A tryptophan sits on a helix near the C-terminal end of the toxin HigB-2 from Pirellulaceae, offering the largest aromatic surface an amino acid can provide. The toxin is our target, and the sequence here may be a single domain of it.

Target: MDGDELLYFVYLDEFQDDWKSIYSDDSDELSLWALEMLIMSDPEGPPIVAGTGGLRKVRFAIAESDQGKSGGVRVCYAYFAEYHIILMMMAYPKNRKDNLSANDKAGIKKYLAITEKWLEQKSRRKPRG

Starting minibinder, 63 residues: MKRERVDITSDELLRELAEFAFREFGASEEIRREAEEFLKENSKTLRAIALFFRLFDFLQKNR

The structures are computed, so read every effect on binding as a prediction drawn from them, with no measurement behind it. Each candidate carries mutations in the binder and is compared with the reference, the best design so far. The first reference is the starting design, which the modelling cannot place on the target with confidence.

## Candidate 1: R5W and A50G

R5W with A50G is predicted to impair binding. Neither design has a reliable placement, so contacts cannot explain the result. The binder's first strand trades a positive charge for a bulky ring, and its third helix takes a glycine, which tends to destabilize helices. Either could be responsible, and both are dropped.

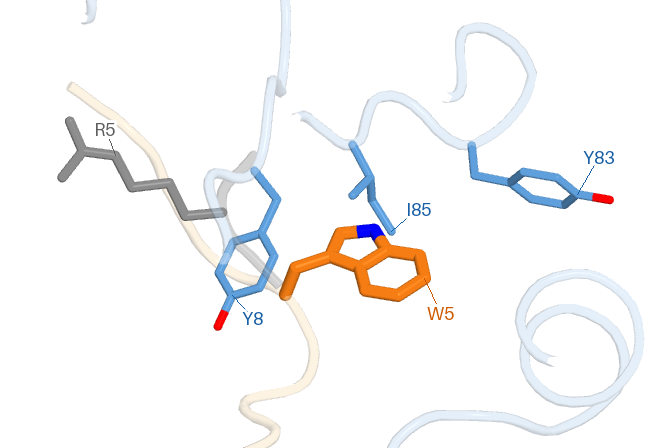
R5W near target Y8, Y83 and I85, with the old binder laid onto the new pose, the old side chain gray, the new one orange and the target's residues blue. Dashes in these pictures mark polar contacts in a single prediction; only those that persist from model to model count as bonds in the text.

## Candidate 2: E4D and F25L

For the binder in complex with the target, E4D with F25L is predicted to be roughly affinity-neutral. One mutation shortens an acidic side chain in the first strand, and the other replaces a ring with leucine in the first helix. The placement stays uncertain, so we learn little about either position and keep the reference.

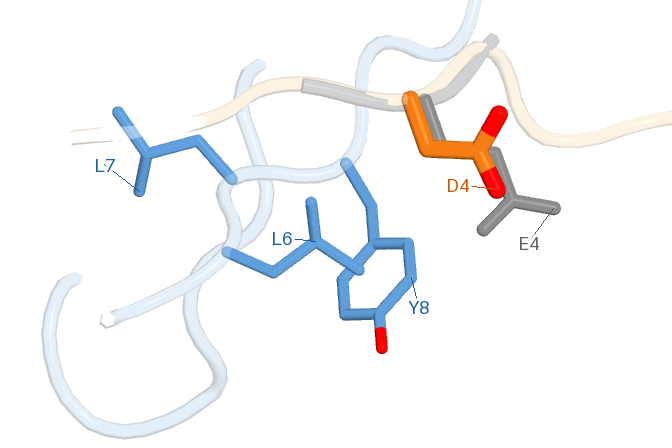
E4D beside target L6, L7 and Y8.

## Candidate 3: A21L and A48S

When you put A21L and A48S into the binder, predicted affinity rises. A credible complex now appears. Binder L21, in the first helix, rests against target I114, a natural pairing of hydrophobic side chains. Binder S48, in the third helix, hydrogen bonds to target E14 through both its backbone and its hydroxyl, which alanine lacks. Either or both may explain the gain, and the pair enters the reference.

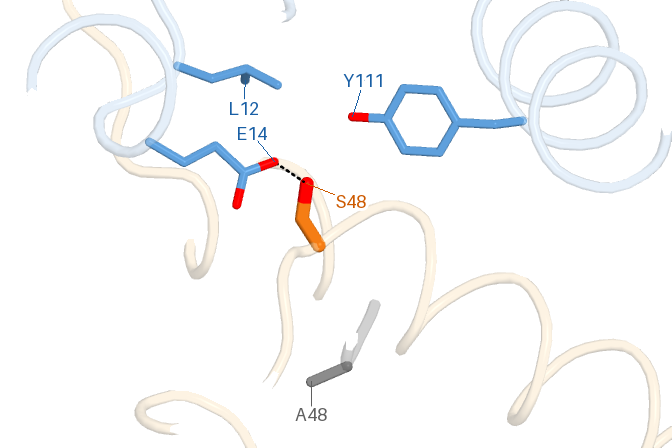
A48S with target L12, E14 and Y111, the old binder laid onto the new pose.

## Candidate 4: I8V and T9V

With I8V and T9V, the binder is expected to hold the target far less firmly. In the reference, binder loop residue I8 lies against target V10 and shares a backbone hydrogen bond with target Y11, while binder T9 only grazes target D13. The variant has no dependable placement. Shortening the isoleucine or removing the threonine hydroxyl may unsettle this loop, and neither mutation is kept.

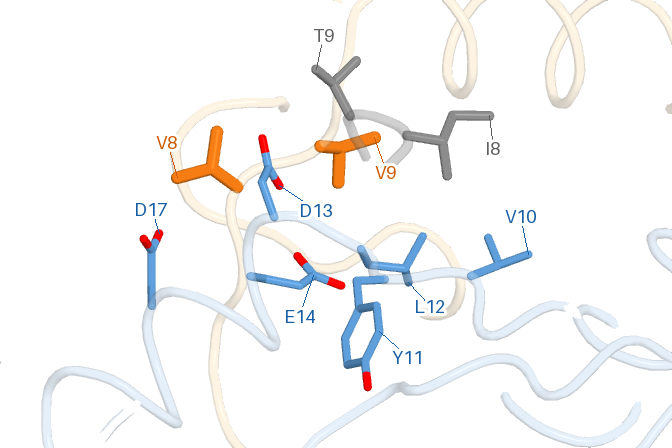
I8V and T9V near target V10, Y11 and D13, with the variant laid onto the earlier design's pose.

## Candidate 5: L17M

L17M is predicted to impair binding severely. Binder L17, in the first helix, nestles among target Y111, T115 and the tryptophan, W118. With methionine, the complex is no longer modelled with confidence. Both side chains are hydrophobic, so the likely issue is shape: branched leucine may fill this spot better than a longer, more flexible chain. Leucine stays.

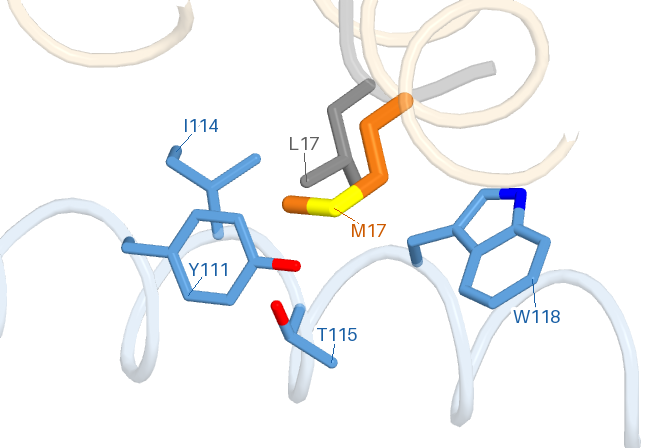
L17M among target Y111, I114, T115 and W118.

## Candidate 6: A50Q

In the modelled complex, A50Q is an affinity-enhancing change. Neither alanine nor glutamine at this position in the binder's third helix touches the target consistently, so the contacts offer no explanation. The effect may be indirect, acting through the binder's own fold. Q50 joins the reference.

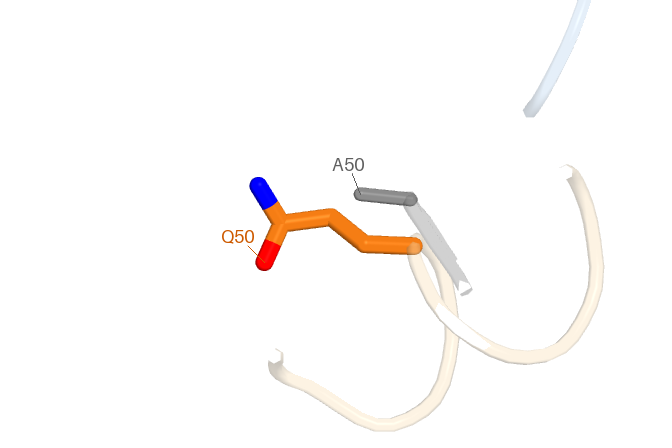
A50Q, with no target residue close enough to be drawn.

## Candidate 7: R47S and F53Y

Put R47S and F53Y into the binder, and computed affinity rises. Binder R47, in the loop before the third helix, lies against target E14 and hydrogen bonds to its backbone; serine keeps the contact without the bond. In that helix, binder F53 touches target G107 and K110, whereas tyrosine is seen against G107 alone. These losses do not account for a gain, and neither mutation can be credited separately. Both are carried forward.

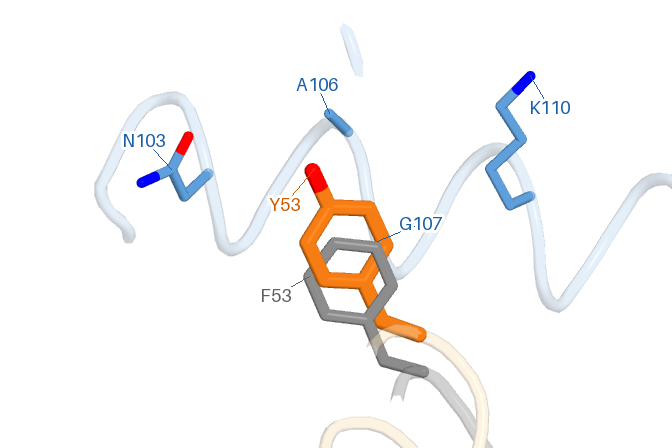
F53Y beside target N103, A106, G107 and K110.

## Candidate 8: K2N and E4F

With K2N and E4F, the binder is predicted to hold the target less firmly. Both sit in the binder strand that pairs with a target strand. Binder N2 keeps the contact with target L6 and the backbone bond to L7, but loses the one to E5. Binder F4, like the glutamate, bonds to the backbone of target L7 and F9 and lies against Y8.

Elsewhere, binder M1 leaves target L7, binder S10 loses its bond to target E14, and binder S48 gains bonds to target D13 while losing its backbone bond to E14. Looser pairing at the strand's end may contribute. The reference stands.

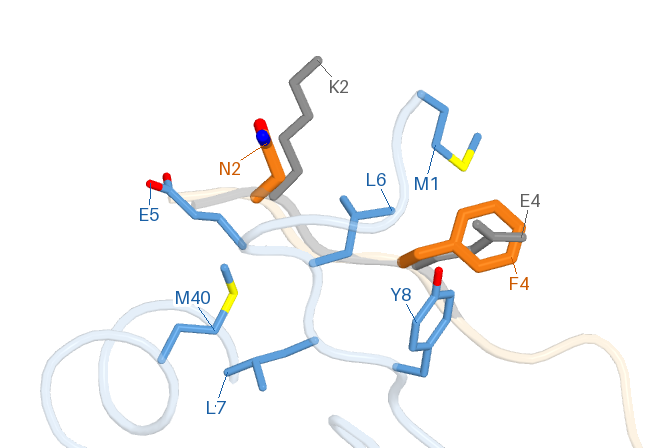
K2N and E4F along target E5, L6, L7 and Y8.

## Candidate 9: F56Y

F56Y is predicted to improve binding. At this position in the binder's third helix, both rings lie against target K110 and I114. Tyrosine preserves the flat packing surface and adds a hydroxyl, which may suit a spot bordered by a charged lysine, although no new hydrogen bond is seen. Y56 is adopted.

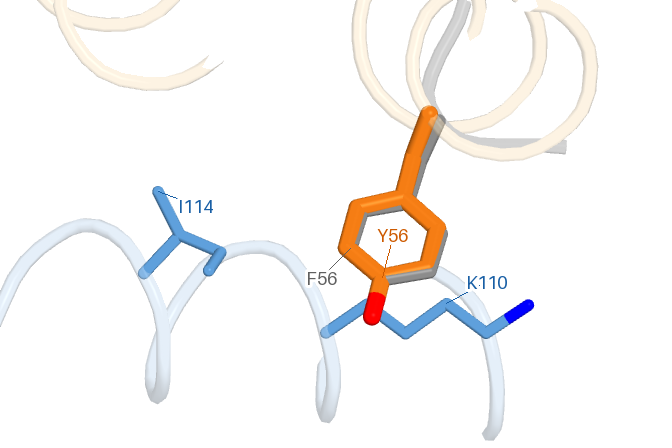
F56Y against target K110 and I114.

## Candidate 10: I49A

For the modelled complex, I49A is a strongly affinity-reducing change. Binder I49 reaches from the third helix into a hydrophobic pocket formed by target L12, M89, I108 and Y111. Alanine reaches only Y111, and binder Y56 also loses touch with target I114. The small methyl group presumably leaves the pocket underfilled, so isoleucine remains.

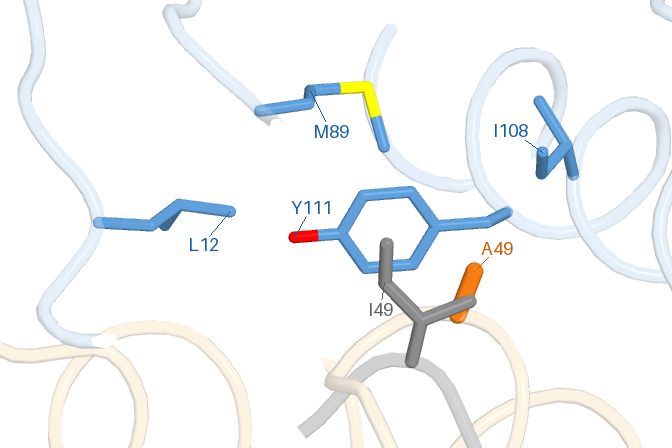
I49A among target L12, M89, I108 and Y111.

## Candidate 11: Y56Q

When you put Y56Q into the binder, predicted affinity falls sharply. The ring that covers target K110 and I114 is gone, and the binder's placement becomes uncertain. Since phenylalanine and tyrosine both make these contacts, the position seems to need a broad packing surface that a flexible amide cannot supply. The reference keeps Y56.

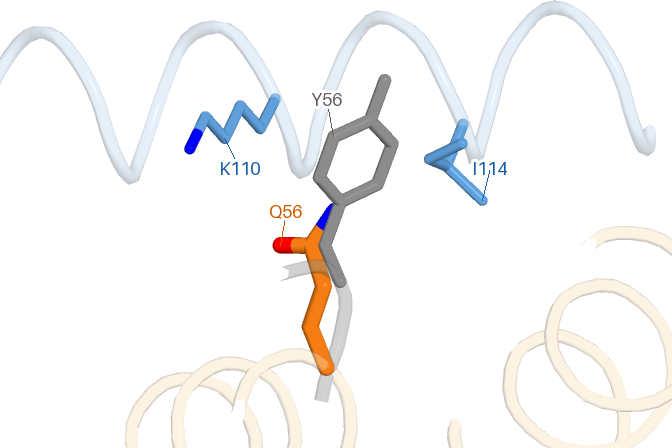
Y56Q next to target K110 and I114.

## Candidate 12: E4N

With E4N, the binder is expected to hold the target much less firmly. Yet asparagine retains the backbone bonds to target L7 and F9 and the contact with Y8, so the contacts leave the drop unexplained. Asparagine is generally a poor strand former, which might matter, but that is conjecture. Binder E4 stays.

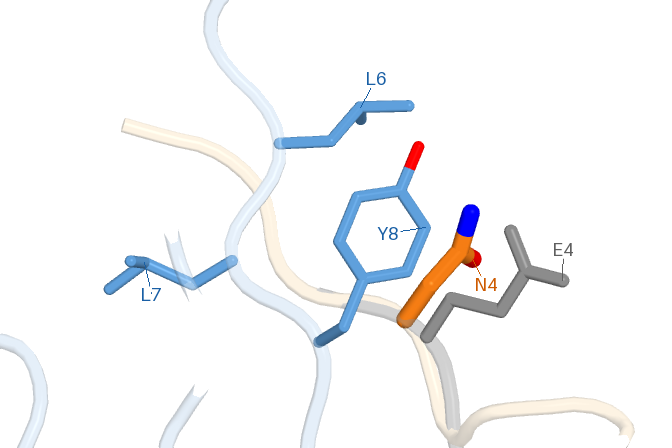
E4N alongside target L6, L7 and Y8.

## Candidate 13: L17V

L17V is expected to do great harm to binding. In place of leucine's fit against target Y111, T115 and W118, there is no trustworthy complex. Valine is shorter and less comfortable in a helix. Taken with the methionine result, this suggests that binder position 17 needs leucine's particular reach and shape, and L17 is retained.

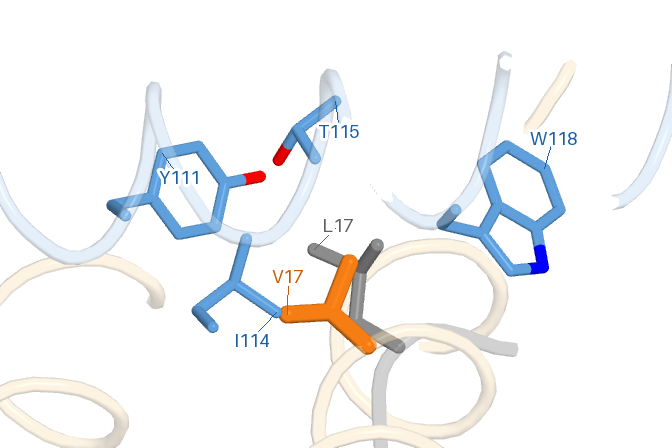
L17V facing target Y111, I114, T115 and W118.

## Candidate 14: K2I and L21P

In the computed complex, K2I with L21P is an affinity-reducing change. Binder I2 touches target L6 but lacks the lysine's backbone bonds to target E5 and L7. Binder P21 gives up leucine's contact with target I114, and proline, having no backbone NH, may also distort the first helix.

The whole binder shifts. Its S10 bonds to the backbone of target Y11 and its L14 meets target V10 and L12, while its M1 leaves target L7 and M40 and its R3 leaves target F9. Blame cannot be divided between the mutations, and both are discarded.

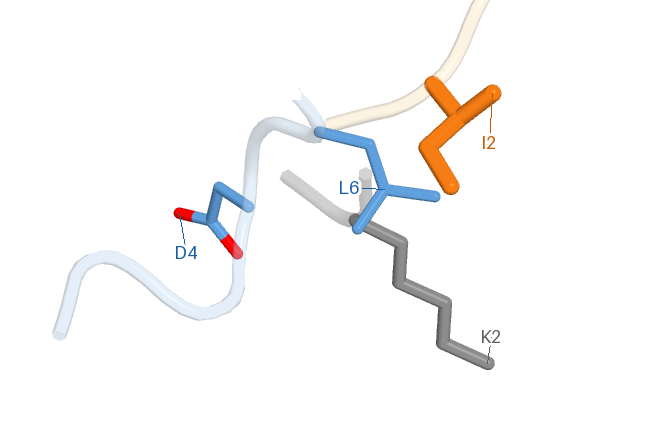
K2I near target D4 and L6, with the old binder laid onto the new pose.

## Candidate 15: F52L

Put F52L into the binder, and modelled affinity rises. Binder F52, in the third helix, touches target K110, Y111 and I114; leucine keeps Y111 and I114. Around it, new contacts form between binder L17 and target I114, binder I49 and target G107, and binder Y53 and target A106. The smaller side chain may let the helices settle closer to the target. L52 enters the reference.

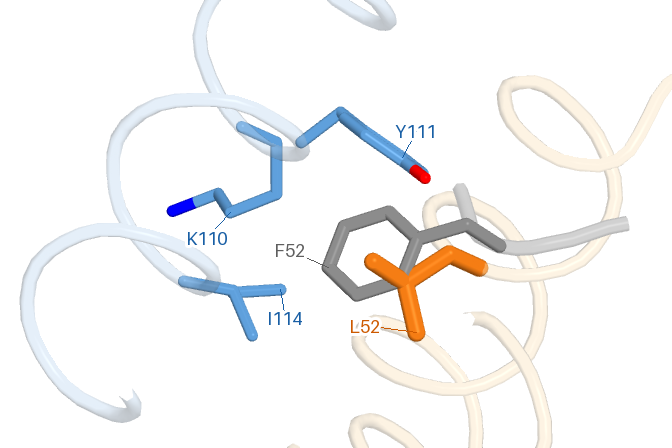
F52L against target K110, Y111 and I114.

## Candidate 16: M1F

With M1F, the binder is predicted to hold the target about as firmly. At the binder's N-terminus, methionine lies against target E5, L7 and M40. Phenylalanine keeps E5 and L7 but misses M40, and binder K2 slips off target L6. This end seems to tolerate either hydrophobic side chain, and with no clear gain, M1 stays.

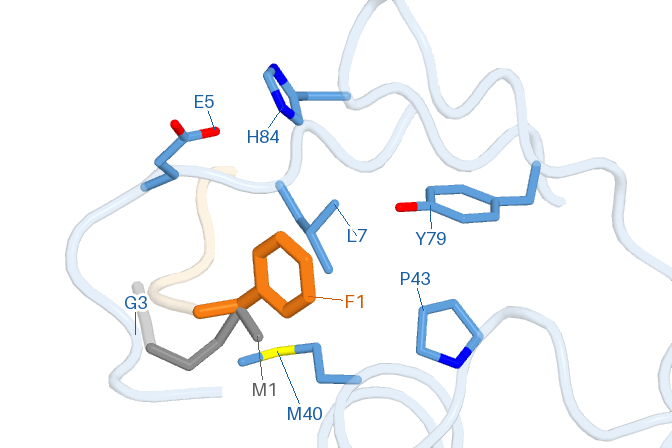
M1F near target E5, L7 and M40.

## Candidate 17: L52K

L52K is predicted to impair binding greatly. Binder L52 sits against target Y111 and I114, and with lysine the binder can no longer be placed confidently. Phenylalanine and leucine both fit here, so the likely cost is forcing a charge onto a hydrophobic patch, close to the positive target K110. The mutation is dropped.

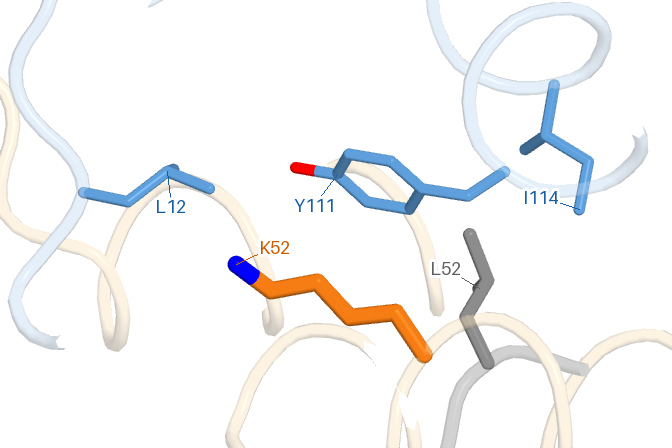
L52K near target L12, Y111 and I114.

## What the target asks of a binder

The best design overall is candidate 15, carrying A21L, R47S, A48S, A50Q, F52L, F53Y and F56Y. It is predicted to bind far better than the start, with a confidently modelled interface.

Its sequence: MKRERVDITSDELLRELAEFLFREFGASEEIRREAEEFLKENSKTLSSIQLLYRLYDFLQKNR

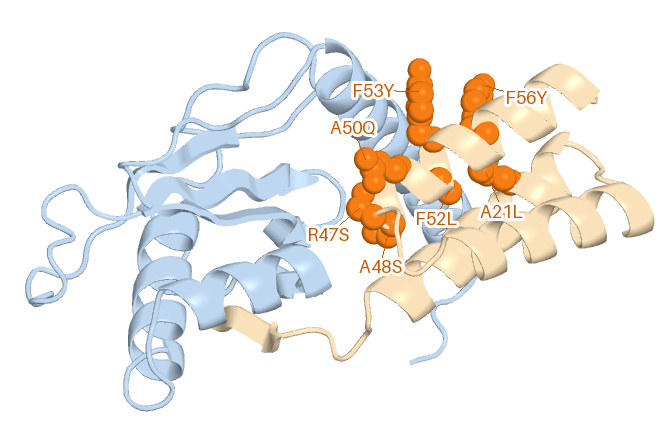
The whole final complex, with the target pale blue, the binder pale orange and the side chains that differ from the start as orange spheres.

Above all, the predictions favor well-fitted hydrophobic side chains on the target's helical face around Y111, I114 and W118. They prefer leucine at binder positions 17 and 52, isoleucine at 49 to fill the pocket by target L12, M89 and I108, and a ring at 56, with tyrosine ahead of phenylalanine. Binder L21 and Y53 add to this surface, though each arrived with another mutation. Binder L13, E16 and F20 also cover target W118, but their importance is untested.

The modelled interface also pairs the binder's first strand with the target backbone at E5, L7 and F9, where the predictions favor keeping binder K2 and E4, along with I8 and T9 in the following loop. Beside that strand, binder R3 forms a salt bridge with target E36, and binder R5 with target E29 and E36. Small hydroxyl side chains at binder positions 10 and 48 supply hydrogen bonds to target E14.

The predictions argue against methionine or valine at binder position 17, alanine at 49, lysine at 52, glutamine at 56 and asparagine at 4. Proline in the first helix is also suspect, though it is never tested alone.